Designing a nanobody against 6-carboxy-5,6,7,8-tetrahydropterin synthase

The target is 6-carboxy-5,6,7,8-tetrahydropterin synthase, a bacterial enzyme. Its site of interest spans two helical stretches and the neighbouring loops, mixing charged and hydrophobic side chains. All structures and binding effects described here are predicted by computer rather than measured in a laboratory.

Target sequence: MPGVYEIYVKDHFAAAHVLKGYDGNCSNMHGHNWIVEAYIQCTKLDHLGMGIDFMDVKSAVTDVLSKLDHTTLNDLPEFCNMNPTSENVAKFLYTQLSRHLNTEHITVTKVMVFESPGCGSSYREV

Starting nanobody: QVQLVESGGGLVQAEGSLRLSCLVSGDVPSRYSLGWYRQAPGKQREFVARILTSGSAAYADSVRGRFTISKDNSKKTLYLQMGSLQPEDTAVYYCRLFSKGEYWGQGTQVTVSS

Modelled complex:
Amino acid sequence: MPGVYEIYVKDHFAAAHVLKGYDGNCSNMHGHNWIVEAYIQCTKLDHLGMGIDFMDVKSAVTDVLSKLDHTTLNDLPEFCNMNPTSENVAKFLYTQLSRHLNTEHITVTKVMVFESPGCGSSYREV
Amino acid sequence: QVQLVESGGGLVQAEGSLRLSCLVSGDVPSRYSLGWYRQAPGKQREFVARILTSGSAAYADSVRGRFTISKDNSKKTLYLQMGSLQPEDTAVYYCRLFSKGEYWGQGTQVTVSS
Repeated sequence: MPGVYEIYVKDHFAAAHVLKGYDGNCSNMHGHNWIVEAYIQCTKLDHLGMGIDFMDVKSAVTDVLSKLDHTTLNDLPEFCNMNPTSENVAKFLYTQLSRHLNTEHITVTKVMVFESPGCGSSYREV
Repeated sequence: QVQLVESGGGLVQAEGSLRLSCLVSGDVPSRYSLGWYRQAPGKQREFVARILTSGSAAYADSVRGRFTISKDNSKKTLYLQMGSLQPEDTAVYYCRLFSKGEYWGQGTQVTVSS
């Protein structure tokens, strides 16, 4: 009976952004403590019973988030042609983490990004 | 405490091949993984390839199918076999060790001429 395993890692970064074209007082630069949740699917376990070592996942997440941490997202090349909304940040992180972690048996399946504890966006590909 | 020394860089013609080596020495942590990054002039350093602690390899899309990462545990050496090289692969290539901390080598220059 085939099954799959899912690994979950949560982390955070601090960054500012502004949403251009948004009317009203909310169009000013402001900062958030962004929460990131990464989900990785594994179809095989190694000889130790692990799908992927949490150290590998956490170090990849930390590496990718370090590019955003303590920055103004609008100034990053990745966001020069788009607003750094939580949706666009989620897609960027999904793409970067997939490049760092995807193997034959390991796939990043979803990234969630919260600009505040109650407000998050996710990105995945079907 | 941990030292990473890259070698094998140089000048090569387009479509050529190179093999980079990274010697890992010093007080190496009991659990770690290894990877290659590169930085072209005026650009941000970018991920190239990584061997996870499991031994499985992951690659950036731009090098998948052309580069092969491997390691020799007995010699504590990480390798990057680079094939079908293009001018866009020109960069300083860095070896990286991942553990609780992170460690970087000083880099080796790879220049691909057309």

Residues are numbered sequentially along each chain, without an antibody numbering scheme. At the start, binder R31, R50 and R96 form salt bridges with target D53, D56 and D63 respectively, and binder D61 pairs with target R99. Every change is made to the nanobody, and each design is compared with its parent, the best design so far.

Problem: What does R31W, in CDR1, do to the predicted interaction?

Solution: The modelled interaction gets weaker, so the parent stays. Arginine forms a salt bridge with target D53, whereas tryptophan hydrogen-bonds to it and rests against target M55 and D56. The added surface apparently does not repay the loss of a positive charge beside these acids.

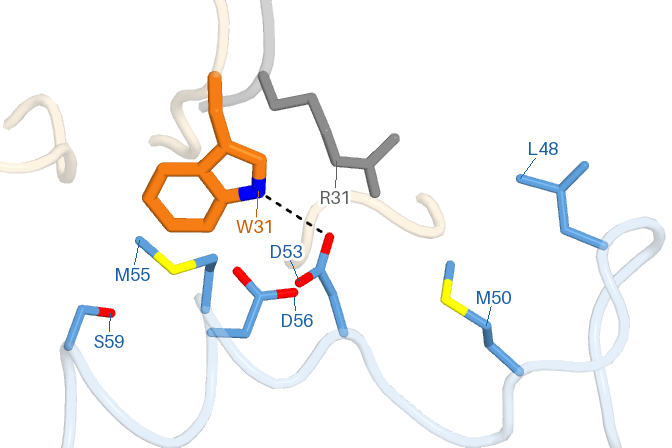
R31W near target D53, M55 and D56, with the old side chain gray, the new one orange and target residues blue. Throughout, dashed lines are the polar contacts of just the one model drawn; only those that persist from model to model count as bonds in the text.

Problem: How does the nanobody fare with R50L, in CDR2?

Solution: It is a far poorer predicted binder, and the change is dropped. The parent's arginine makes a salt bridge with target D56 and a hydrogen bond with target S59. Leucine can make neither, which may explain the result, although no reliable pose emerges to confirm it.

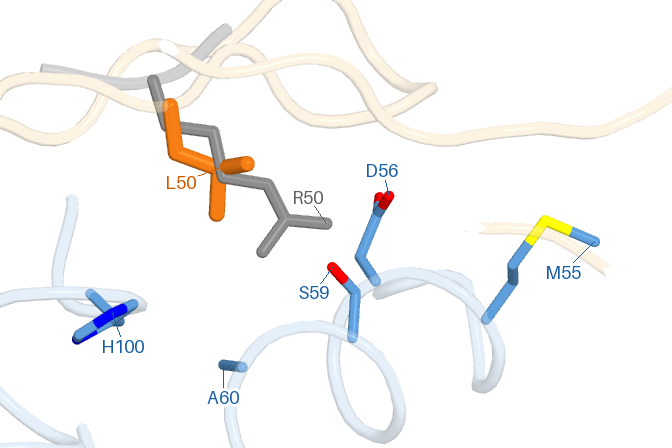
R50L with target D56, S59, A60 and H100.

Problem: What follows from S33I, in CDR1?

Solution: The modelled interaction becomes much weaker, and serine stays. Its hydroxyl hydrogen-bonds to target D56. The variant cannot be placed with confidence, so the cause is uncertain, but a bulky, branched side chain may crowd this spot against the helix.

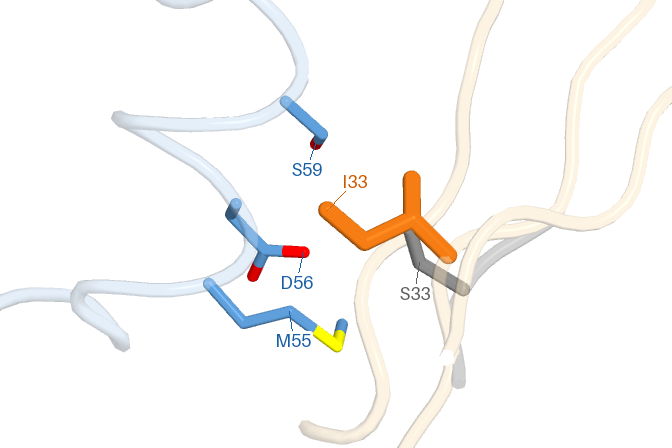
S33I laid onto the parent's pose, beside target M55, D56 and S59.

Problem: How does L52F, in CDR2, compare with the parent?

Solution: The modelled interaction gets stronger, and this design becomes the parent. Leucine lies against target D56, while phenylalanine also reaches target I52, L101 and T103. The ring seems to cover a largely hydrophobic patch that leucine leaves unused, outweighing the loss of binder T53's packing against target D56.

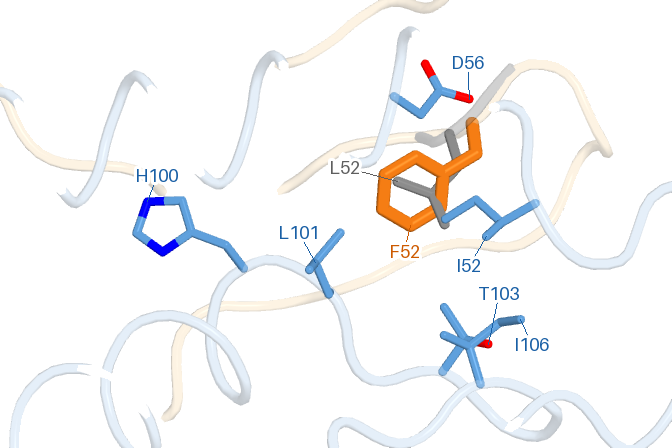
L52F among target I52, D56, L101 and T103.

Problem: What is the effect of K100D, a charge reversal in CDR3?

Solution: Predicted binding is essentially unchanged, and the parent is retained. Neither lysine nor aspartate keeps a steady contact with the target, which probably explains why the charge matters so little.

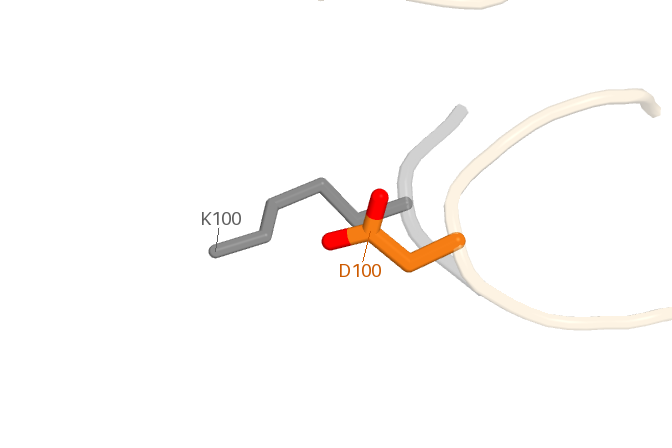
K100D, with no target residue close enough to be drawn.

Problem: What happens when CDR1 and CDR3 change together in S33T/S99R?

Solution: The pair gives a poorer predicted binder and is set aside. Threonine keeps the hydrogen bond to target D56 and adds packing on target S59, while binder residue 99 only grazes target M55 before and after. Binder R50 trades its salt bridge with target D56 for contacts with target A60 and H100. Threonine branches like isoleucine and might crowd the site, but neither change can be blamed individually.

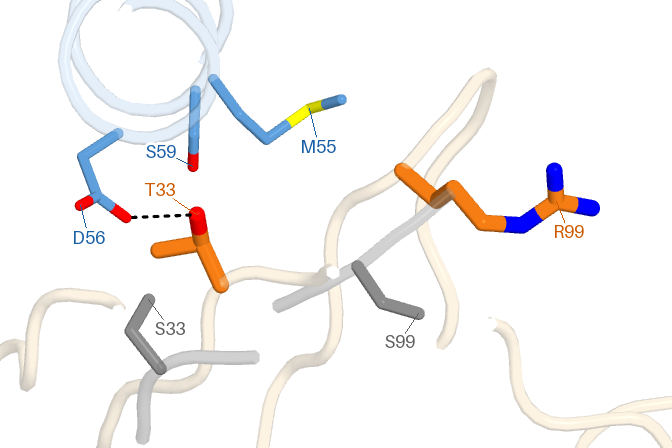
S33T/S99R near target M55, D56 and S59.

Problem: Where does R50F, an aromatic ring in CDR2, leave the design?

Solution: The modelled interaction is far weaker, so arginine remains. In this parent it packs against target D56, pairs with its charge and hydrogen-bonds to target S59. Phenylalanine yields no trustworthy pose. As with leucine, a nonpolar side chain seems ill suited to these polar partners.

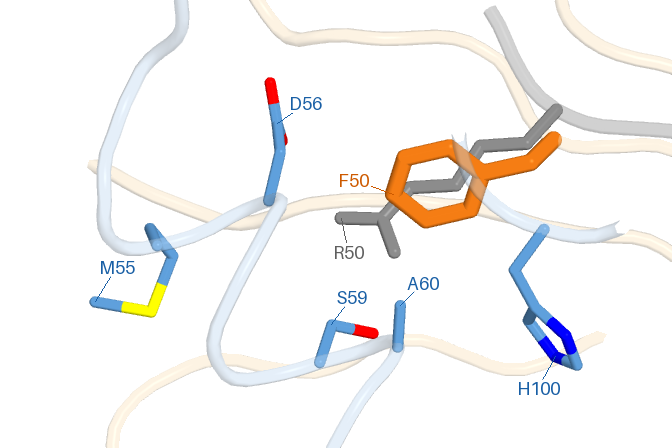
R50F with target D56, S59, A60 and H100.

Problem: What comes of Y32M/A58Q, in CDR1 and CDR2?

Solution: This is a much poorer predicted binder, and neither change is kept. In the parent, binder Y32 only brushes target M55, and binder A58 sits against target L101. Glutamine might be too large there, or tyrosine might support the shape of CDR1. Without a dependable pose or separate variants, the cause remains open.

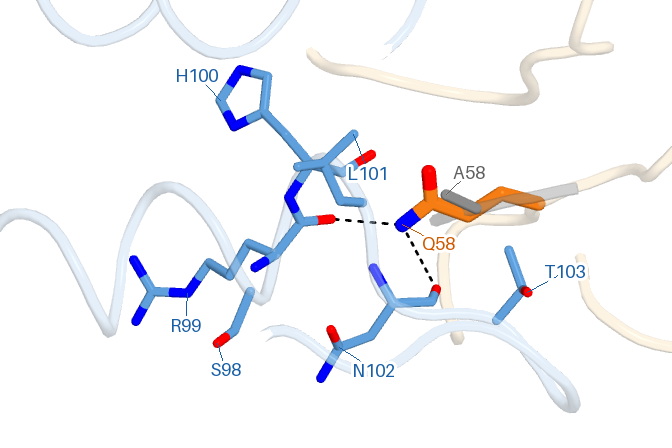
A58Q near target R99, H100, L101 and T103.

Problem: How does the model respond to F98H, in CDR3?

Solution: The modelled interaction weakens, and phenylalanine stays. Both rings pack on target S59. With histidine, binder R96 gains a hydrogen bond to that serine, and binder R50 leaves its salt bridge with target D56 for contacts with target A60 and H100. The smaller, more polar ring may support its neighbours less well, though the contacts do not settle this.

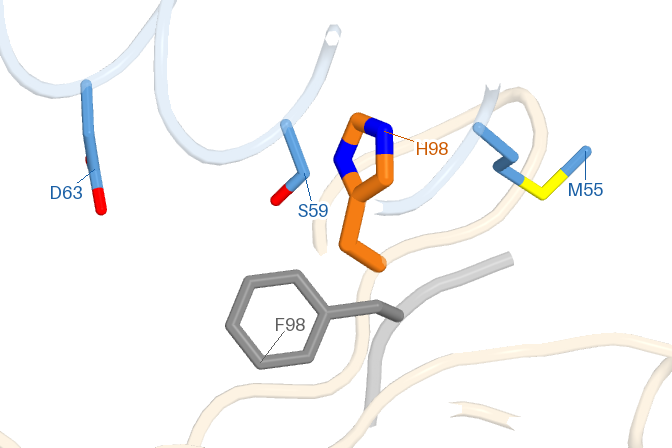
F98H beside target M55, S59 and D63.

Problem: What does S33P, a proline in CDR1, bring?

Solution: Predicted binding stays about level, so the parent is kept. The hydrogen bond to target D56 gives way to packing on target M55, D56 and S59. Binder R50 and R96 lose their salt bridges, but R50 packs on target A60 and hydrogen-bonds to target H100, including its backbone. These gains seem to offset the losses. Serine's hydroxyl is thus dispensable, and shape may be what separates compact proline from isoleucine and threonine.

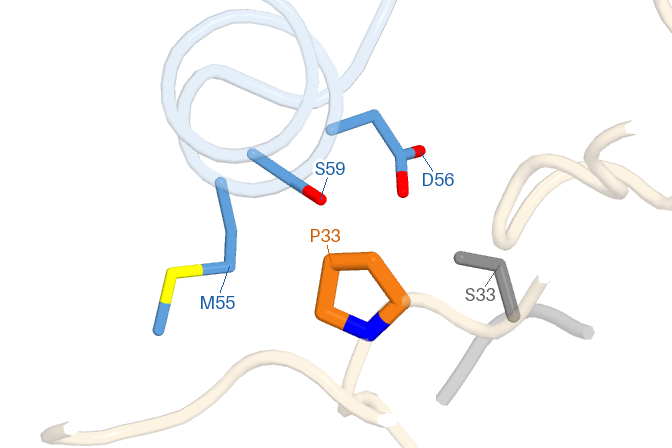
S33P with target M55, D56 and S59.

Problem: Which way does R31Y, in CDR1, move the prediction?

Solution: The design is a poorer predicted binder and is discarded. The salt bridge with target D53 gives way to glancing contact with target L48 and D53, although binder R50 gains a hydrogen bond to the backbone of target D56. Together with tryptophan, this suggests that the position benefits more from charge than from aromatic surface.

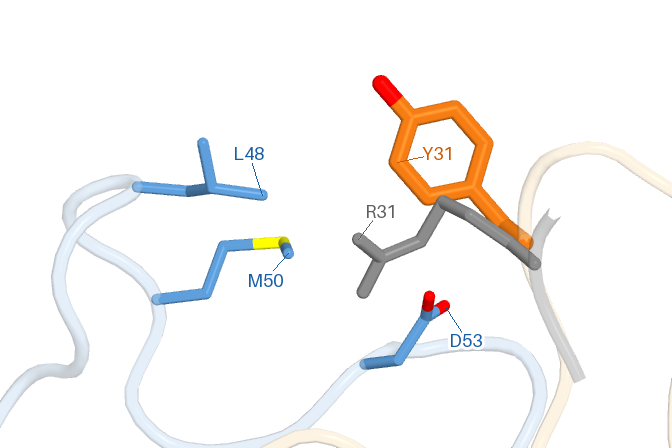
R31Y near target L48, M50 and D53.

Problem: What is the result of S56W, in CDR2?

Solution: A better predicted binder results, and it becomes the parent, carrying L52F along. Serine touches target T103, whereas tryptophan also spreads across target K44, L45, H105 and I106. The broad ring probably helps by burying surface on these loops and the adjoining strand that serine is too short to reach.

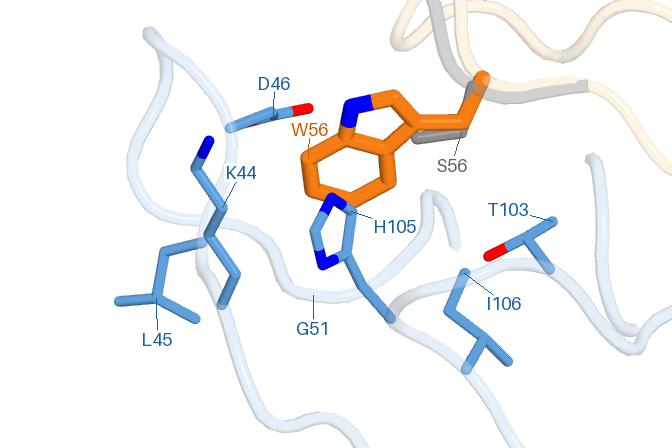
S56W among target K44, L45, T103, H105 and I106.

Problem: What does the added hydroxyl of F52Y do in CDR2?

Solution: The modelled interaction holds about steady, and phenylalanine is retained. Tyrosine still packs on target I52, D56 and T103, reaches target I106, and swaps packing on target L101 for a hydrogen bond to its backbone. Elsewhere, binder S33 gains packing and R50 bonds to the backbone of target H100, while binder Y37, R50 and T53 each give up hydrogen bonding of their own. The exchanges appear to cancel, leaving the ring as the useful feature.

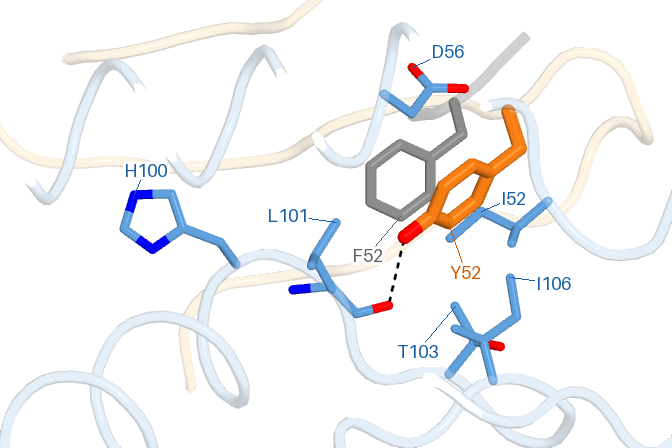
F52Y among target I52, D56, L101, T103 and I106.

Problem: How does T53R/K100D, in CDR2 and CDR3, perform?

Solution: The modelled interaction strengthens, and both changes enter the new parent. Threonine's hydrogen bonds to target D56 are replaced by a salt bridge from binder R53 to target D53. Binder residue 100 still has no steady contact. Since K100D alone is neutral in an earlier parent, the arginine is the likely source of the gain, adding positive charge beside an acid that binder R31 also engages.

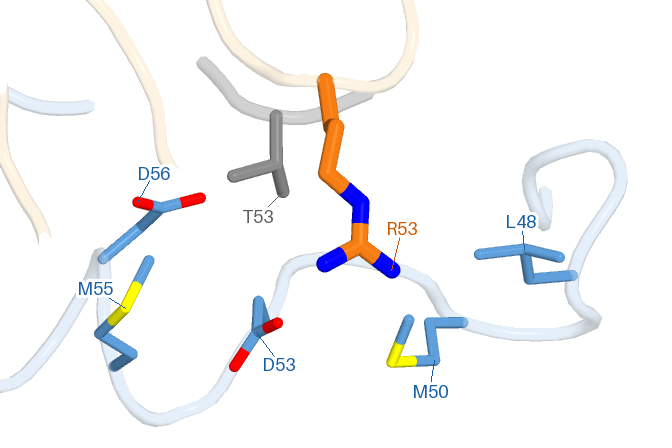
T53R near target D53, M55 and D56.

Problem: What does the combination R50Y/Y59M do in CDR2?

Solution: It makes a far poorer predicted binder, so the parent stands. Tyrosine packs on target A60 and H100 in place of arginine's bonds to target D56 and S59, while binder residue 59 only skims target R99 either way. Binder R53 and R96 gain contacts, but binder F47 loses target R99 and W56 loses target L45 and T103. The two changes are not separated, though the earlier results at position 50 make losing arginine the likelier cause.

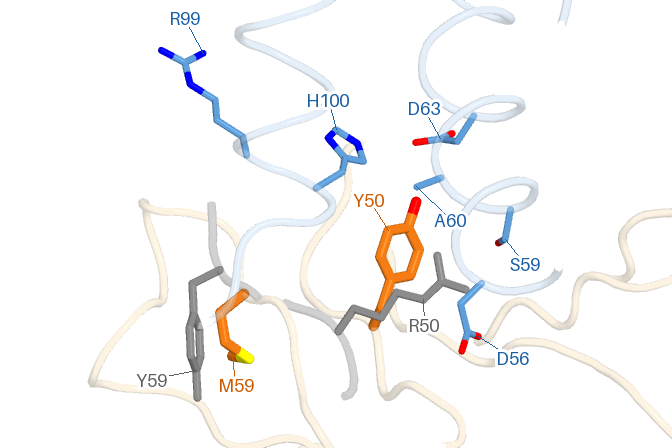
R50Y/Y59M near target D56, S59, A60, R99 and H100.

Problem: How does S54H, in CDR2, affect the design?

Solution: The modelled interaction gets weaker, and serine is kept. Histidine turns a faint contact with target D46 into real packing, but binder W56 loses touch with target L45. The new ring may gain its contact by disturbing a more valuable neighbour.

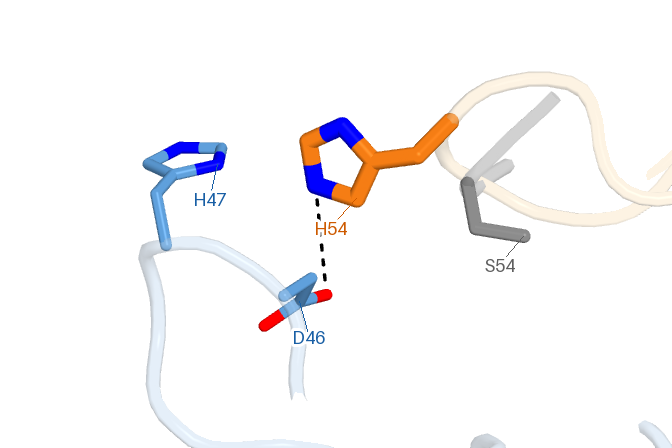
S54H beside target D46 and H47.

The best design overall carries L52F/T53R/S56W/K100D. It is a far better predicted binder than the start, with moderate confidence in its modelled interface.

Final nanobody: QVQLVESGGGLVQAEGSLRLSCLVSGDVPSRYSLGWYRQAPGKQREFVARIFRSGWAAYADSVRGRFTISKDNSKKTLYLQMGSLQPEDTAVYYCRLFSDGEYWGQGTQVTVSS

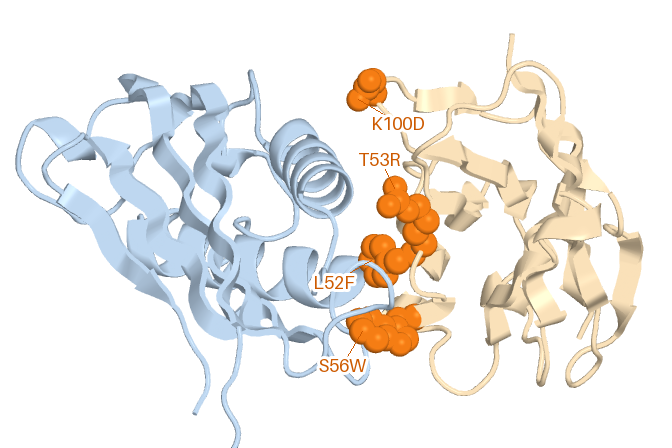
The whole final complex, with the target pale blue, the binder pale orange and side chains that differ from the start as orange spheres.

For this target, the predictions favor positive charge facing the acids and aromatic rings on the adjacent hydrophobic surface. They favor arginine at binder positions 31 and 53, facing target D53, and especially at 50, by target D56 and S59. They also favor phenylalanine or tyrosine at binder 52, against target I52, L101 and T103, and tryptophan at binder 56, reaching target L45, H105 and I106. Binder Y37 and R96 at target D63, and binder F47 and D61 at target R99, support the interface, though no design varies them.

Serine or proline suits binder position 33, and position 100 accepts either charge. The predictions argue against replacing binder R31 or R50 with hydrophobic or aromatic residues, against isoleucine and perhaps threonine at 33, and against histidine at 54 or 98. A new contact is best judged alongside what its neighbours lose.